User: What surface of the bacterial protein CheD, a probable chemoreceptor glutamine deamidase, does this nanobody cover?

Target: MKKISVVHVGQGEFMTGEGEDLVLTTVLGSCVSVCLFDPERKVGGMNHFLVPESRSGSLRESRSGVHAMELLINAIMKAGARREHLCAKIFGGSRMIDGGTDIGAMNSRFALQFIKNEGIRCAGVDVGGTLGRKIRFWPGTGKAQRKFLEDFVSTEAALLRTRQTTARPFPEVEFF

Starting nanobody: EVQLVESGGGLVQAGGSLRLSCVASGITLKDSINAWYRQPPGNERDWVATILEDITVYADSVKGRFTVSRDNAKNTLYLQMNSLEPEDTATYYCWDGDHGIWGQGTLVTVSS

Model: Its CDR2 lies against the target helix carrying Arg109, Leu112 and Lys116. Its framework, CDR1 and CDR3 cover the target stretch from Cys122 to Gly129, and the framework also reaches target Phe170. All structures and binding outcomes here are computed predictions, not assay measurements. Numbering runs sequentially along each chain, without an antibody scheme.

User: In the first trial, are the binder substitutions Trp95 to Val and Gly97 to Pro likely to strengthen binding?

Model: Yes, likely by a large margin, and this variant becomes the baseline, the best design so far. In CDR3, Trp95 only grazes the target, while Gly97 makes a backbone hydrogen bond with target Gly129. Both replacements rest against target Phe170, whose ring suits nonpolar partners. Binder Asp98 takes over the bond to Gly129 and escapes the like charge of target Asp102, while binder Thr50 gains contact with target Val125. Neither substitution can be credited alone.

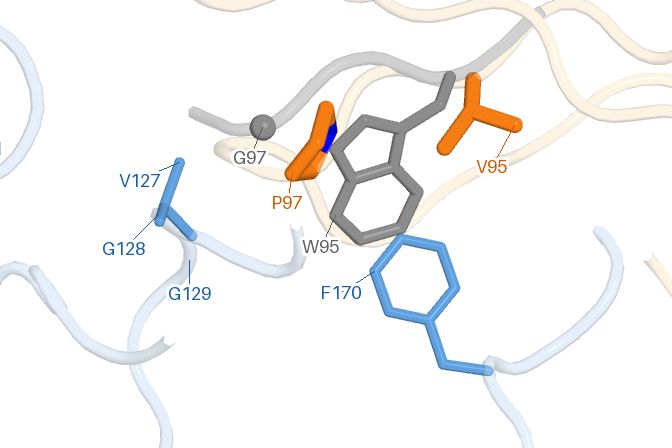
Trp95 to Val and Gly97 to Pro near target Val127, Gly129 and Phe170, with old side chains gray, new ones orange and target residues blue. Each close-up shows one of several predicted models, with close polar atoms joined by dashes; only those that persist from model to model count as bonds in the text.

User: Could Thr56 to Tyr, Val57 to Ser and Tyr58 to Phe cost the binder some of its grip?

Model: Yes, the predicted grip loosens greatly. In the baseline CDR2, Thr56 hydrogen-bonds to target Lys116, Val57 covers target Leu112 and Cys122, and Tyr58 is peripheral. Serine may be too small and polar for that patch, but the variant cannot be placed reliably, so its contacts are unknown.

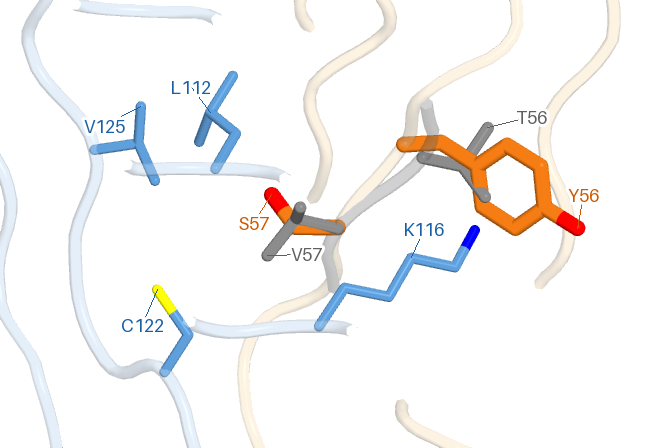
Thr56 to Tyr and Val57 to Ser, laid onto the earlier pose, near target Leu112, Lys116 and Cys122.

User: Is the variant with Leu52 to Glu, Thr56 to Trp and Gly100 to Ile expected to keep, gain or lose binding?

Model: It is likely to lose binding heavily. No dependable bound arrangement emerges. Binder Leu52 normally nestles against target Ser108, Arg109 and Leu112, where burying a carboxylate could be costly despite the arginine. Replacing Thr56, or Gly100 at the interface edge, may also contribute.

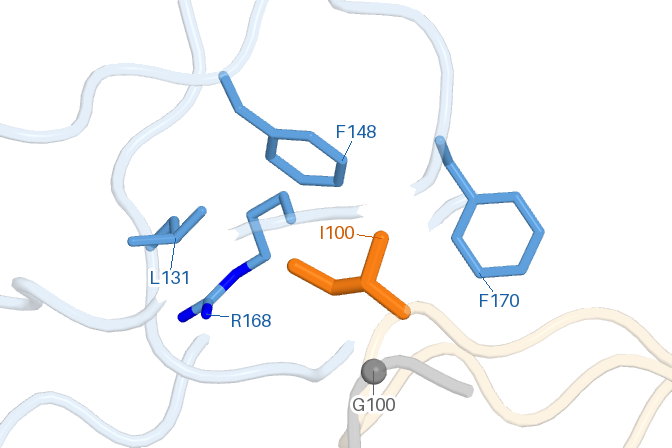
Gly100 to Ile near target Leu131, Phe148, Arg168 and Phe170.

User: Comment on whether Gly26 to Pro, Thr50 to Val and Thr56 to Val favour or disfavour binding.

Model: They strongly disfavour predicted binding, leaving the binder's placement uncertain. In the baseline, Gly26 skims target Arg163 and Thr50 meets target Val125. Valine resembles threonine in shape but lacks its hydroxyl, so lost hydrogen bonding, perhaps to target Lys116, is one possible cause. Proline could also strain CDR1.

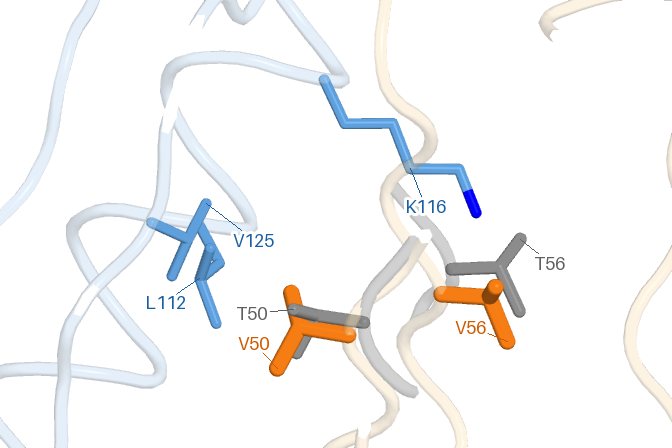
Thr50 to Val and Thr56 to Val near target Leu112, Lys116 and Val125.

User: Are Thr50 to Trp and Ile55 to Gln likely to strengthen binding?

Model: No, they probably weaken it greatly. Without a trustworthy model of this complex, only the old contacts offer clues. Tryptophan may crowd target Val125, and glutamine gives up the branched hydrocarbon that Ile55 lays against target Arg109, Leu112 and Gln113.

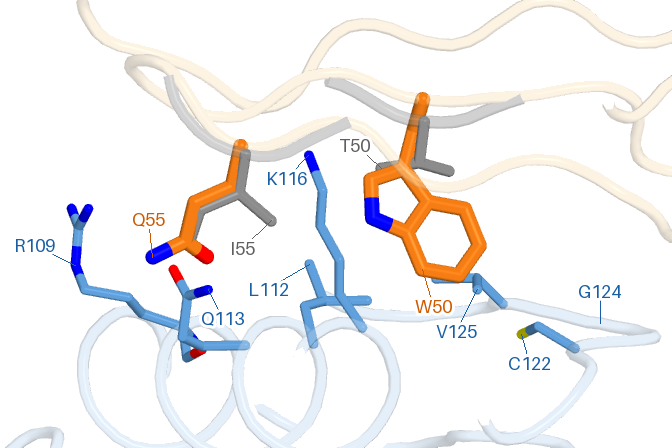
Thr50 to Trp and Ile55 to Gln, laid onto the earlier pose, near target Arg109, Leu112, Gln113 and Val125.

User: Could Pro97 to Glu and Asp98 to Tyr cost the binder some grip?

Model: Yes, the modelled grip loosens sharply. Glu97 still touches target Phe170, but puts a charge beside a nonpolar ring. Tyr98 lies against target Arg95, Gly129 and Thr130, without aspartate's hydrogen bond to Gly129. Binder Asp60 also loses its backbone bond to target Cys122. The added contact apparently cannot repay these costs.

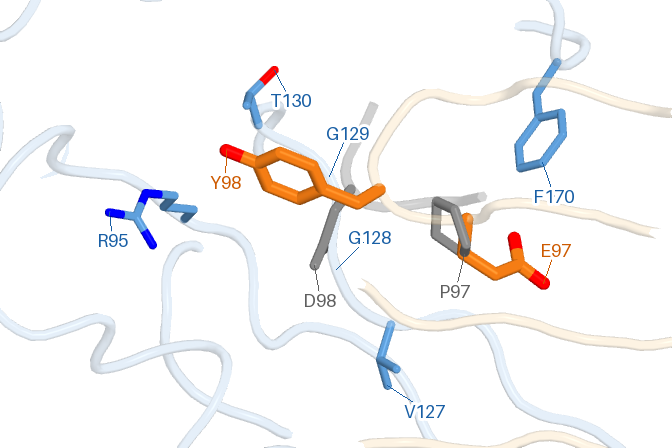
Pro97 to Glu and Asp98 to Tyr near target Arg95, Gly129, Thr130 and Phe170.

User: Should I expect Asp96 to Pro with Ile101 to Leu to keep, gain or lose binding?

Model: This variant is likely to keep it, and the baseline stays. Both CDR3 positions let go, Asp96 of a faint contact with target Phe170 and Ile101 of target Ala167. The binder shifts, losing some other contacts while its Asp98 gains a hydrogen bond to target Thr130. Neither original side chain seems essential.

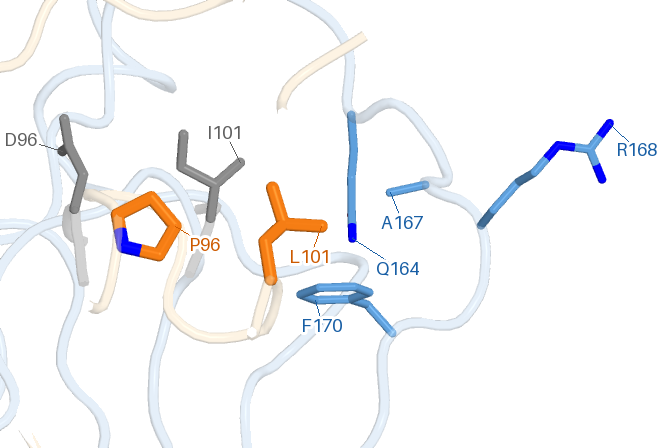
Asp96 to Pro and Ile101 to Leu near target Ala167 and Phe170.

User: Do Leu52 to Gln, Gly100 to Ile and Ile101 to Leu favour or disfavour binding?

Model: They are predicted to disfavour it strongly. Gln52 adds hydrogen bonds to target Ala105 and Ser108, and Ile100 reaches target Leu131, but Leu101 disengages and binder Asp60 loses its backbone bond. The contacts do not readily explain so large a drop, though new hydrogen bonds may fail to repay stripping water from glutamine.

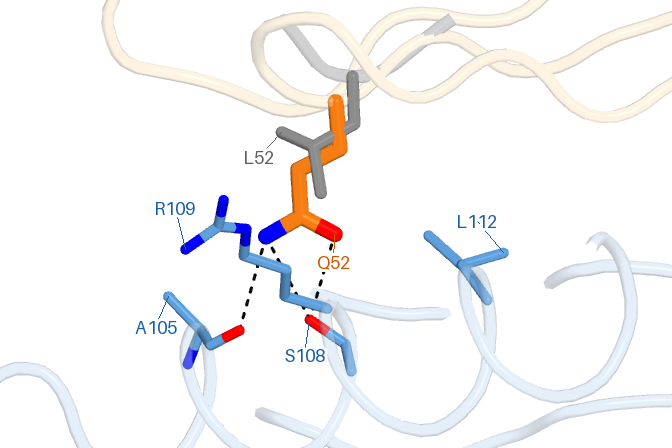
Leu52 to Gln near target Ala105, Ser108, Arg109 and Leu112.

User: Are Lys30 to Ser and Ile33 to Val likely to strengthen binding?

Model: Yes, likely, and both CDR1 substitutions join the baseline. Position 30 has no stable target contact either way, and Val33 touches target Val127 as the larger isoleucine does. The contacts leave this gain unexplained.

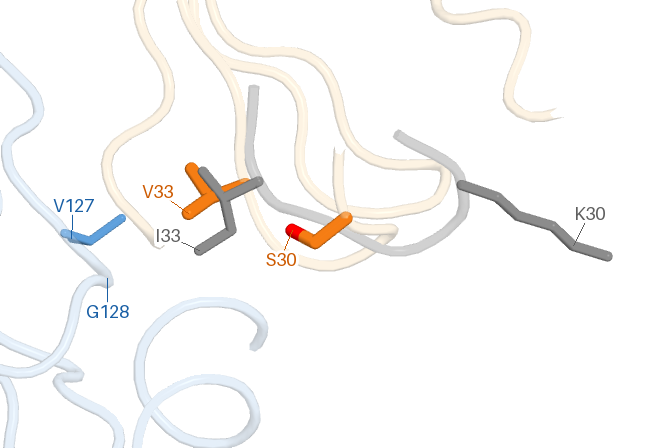
Lys30 to Ser and Ile33 to Val, with target Val127 and Gly128.

User: Could Glu53 to Leu, Val57 to Ile and Val95 to Trp loosen the grip?

Model: No, the predicted grip tightens, and all three enter the baseline. Leu53 gives up a salt bridge with target Arg109 but still leans on that residue. Ile57 brings more hydrocarbon to target Leu112 and Cys122, and position 95 trades target Phe170 for Phe148. The binder shifts, and its Val2 loses backbone hydrogen bonds to target Gln164 through Thr166. Better nonpolar fit may outweigh the losses, though no substitution is isolated.

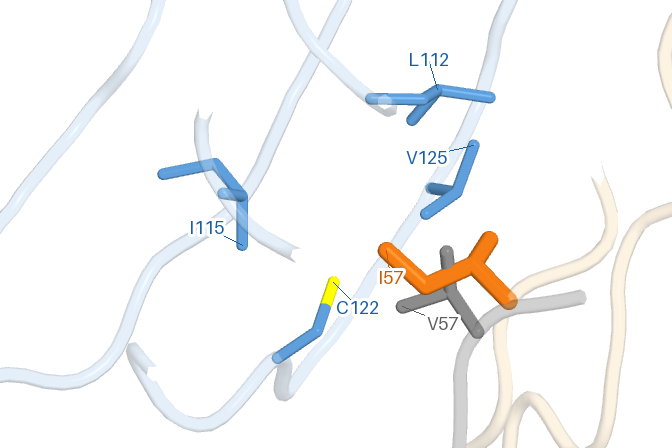
Val57 to Ile near target Leu112, Ile115, Cys122 and Val125.

User: Is the variant with Ile55 to Tyr and Thr56 to Gln expected to keep, gain or lose binding?

Model: It is likely to lose binding. Tyr55 hydrogen-bonds to the backbone of target Leu112 and reaches Lys116, but leaves target Arg109, as does binder Leu53. Gln56 lacks threonine's backbone bond to Lys116. CDR2 seems to sit less well on the helix.

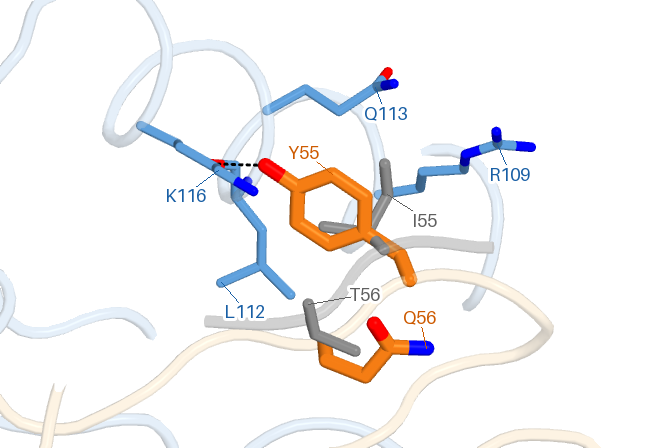
Ile55 to Tyr and Thr56 to Gln near target Arg109, Leu112, Gln113 and Lys116.

User: Comment on whether Thr50 to Val with Thr56 to Trp favours or disfavours binding.

Model: It greatly disfavours computed binding. Val50 now only brushes target Val125, and Trp56 loses the backbone bond to target Lys116. Binder Ser32 gains hydrogen bonds, but contacts with target Cys122, Ala123 and Val127 are lost, suggesting poorer seating along that stretch.

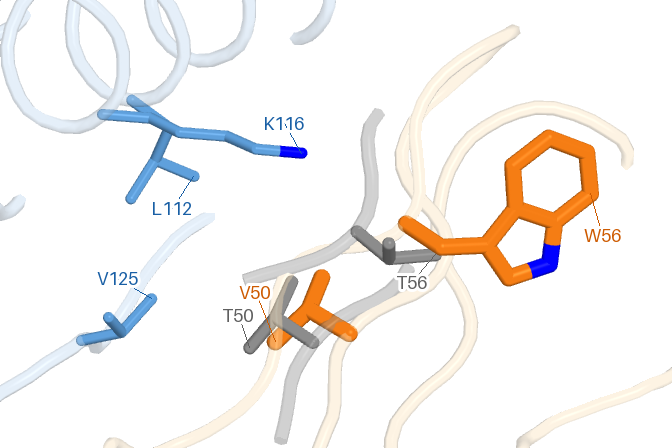
Thr50 to Val and Thr56 to Trp near target Leu112, Lys116 and Val125.

User: Are Pro97 to Gln and Asp98 to Leu likely to strengthen binding?

Model: No, they probably weaken it. Gln97 keeps proline's current contact with target Gly128 and adds Val127, but leucine's side chain cannot hydrogen-bond to target Gly129. The binder also shifts, parting its Trp95 from target Phe148 and its Leu52 from target Ser108.

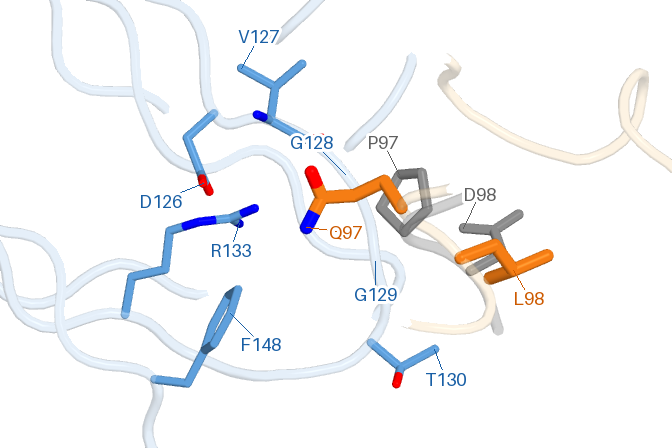
Pro97 to Gln and Asp98 to Leu near target Val127, Gly128, Gly129 and Phe148.

User: Could Val33 to Ile, Ile57 to Val and Pro97 to Lys cost the binder some grip?

Model: Yes, the grip is expected to loosen. Position 33 loses target Val127, the shorter Val57 loses target Cys122, and position 97 moves from target Gly128 to Val127 and Phe148. The accompanying shift may matter too: binder Tyr37 loses its hydrogen bond to target Val125, and binder Arg45 and Trp102 leave target Phe170.

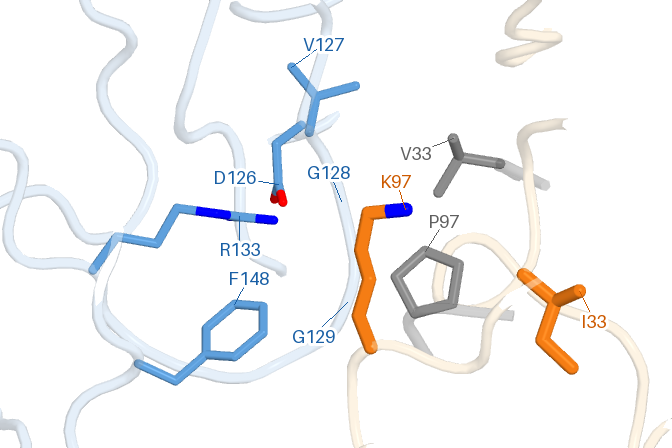
Val33 to Ile and Pro97 to Lys, with target Val127, Gly128 and Phe148.

User: Would Asp54 to Asn with Pro97 to Arg keep, gain or lose binding?

Model: It is likely to lose a great deal. Neutral Asn54 forfeits aspartate's salt bridge with target Arg109. Arg97 forms one with target Asp126, but approaches target Arg133 and Arg146, which probably repel it. The binder shifts, and its Trp95 leaves target Phe148.

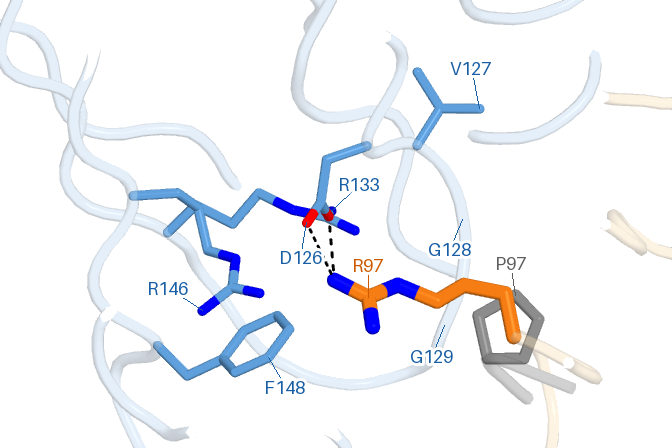
Pro97 to Arg near target Asp126, Arg133, Arg146 and Phe148.

User: Do Ile57 to Val and Pro97 to Gln favour or disfavour binding?

Model: They disfavour it in the prediction. Val57 again falls short of target Cys122, and although Gln97 adds target Val127, the binder moves and loses framework contacts with target Val125 and Phe170. Proline's rigidity may help hold the baseline's arrangement.

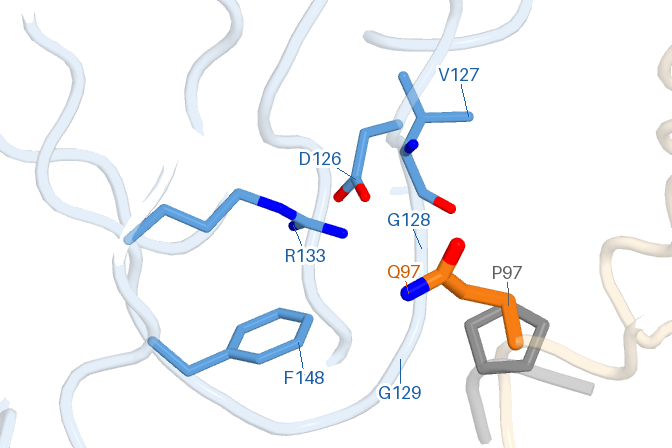
Pro97 to Gln near target Val127, Gly128 and Phe148.

User: Which design comes out best, and what does this target want from a binder?

Model: The best carries Lys30 to Ser, Ile33 to Val, Glu53 to Leu, Val57 to Ile and Gly97 to Pro, with Trp95 restored. It is predicted to bind far better than the start, with a confidently modelled interface.

Final nanobody: EVQLVESGGGLVQAGGSLRLSCVASGITLSDSVNAWYRQPPGNERDWVATILLDITIYADSVKGRFTVSRDNAKNTLYLQMNSLEPEDTATYYCWDPDHGIWGQGTLVTVSS

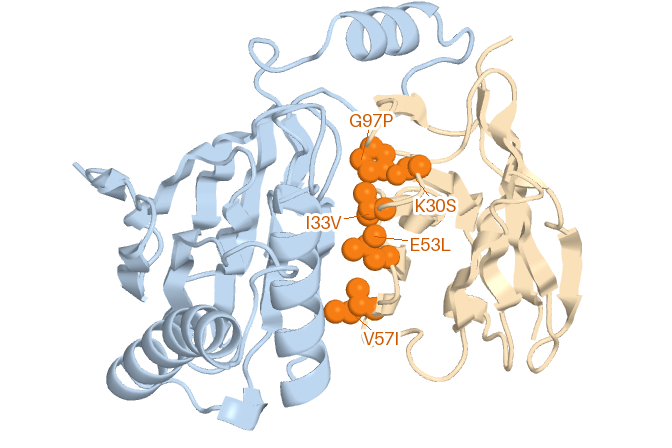
The whole final complex, with the target pale blue, the binder pale orange and side chains that differ from the start as orange spheres.

Against the target helix, the predictions favour nonpolar Leu52, Leu53, Ile55 and Ile57 in CDR2, with acidic Asp54 pairing with target Arg109 and the Thr56 backbone bonding to target Lys116. Along target Cys122 to Val127, they favour compact Val33 and Thr50 beside the binder's aromatic Tyr37 and Trp47. In CDR3, they favour rigid Pro97, Asp98 bonding to target Gly129 and a nonpolar residue at 95, while binder Arg45 and Trp102 cover target Phe170.

They count against polar or charged replacements at binder positions 52 and 97, and against replacing Thr50, Ile55, Thr56 or Asp98, even when new contacts appear. Because every trial combines substitutions, these preferences are inferred from recurring patterns.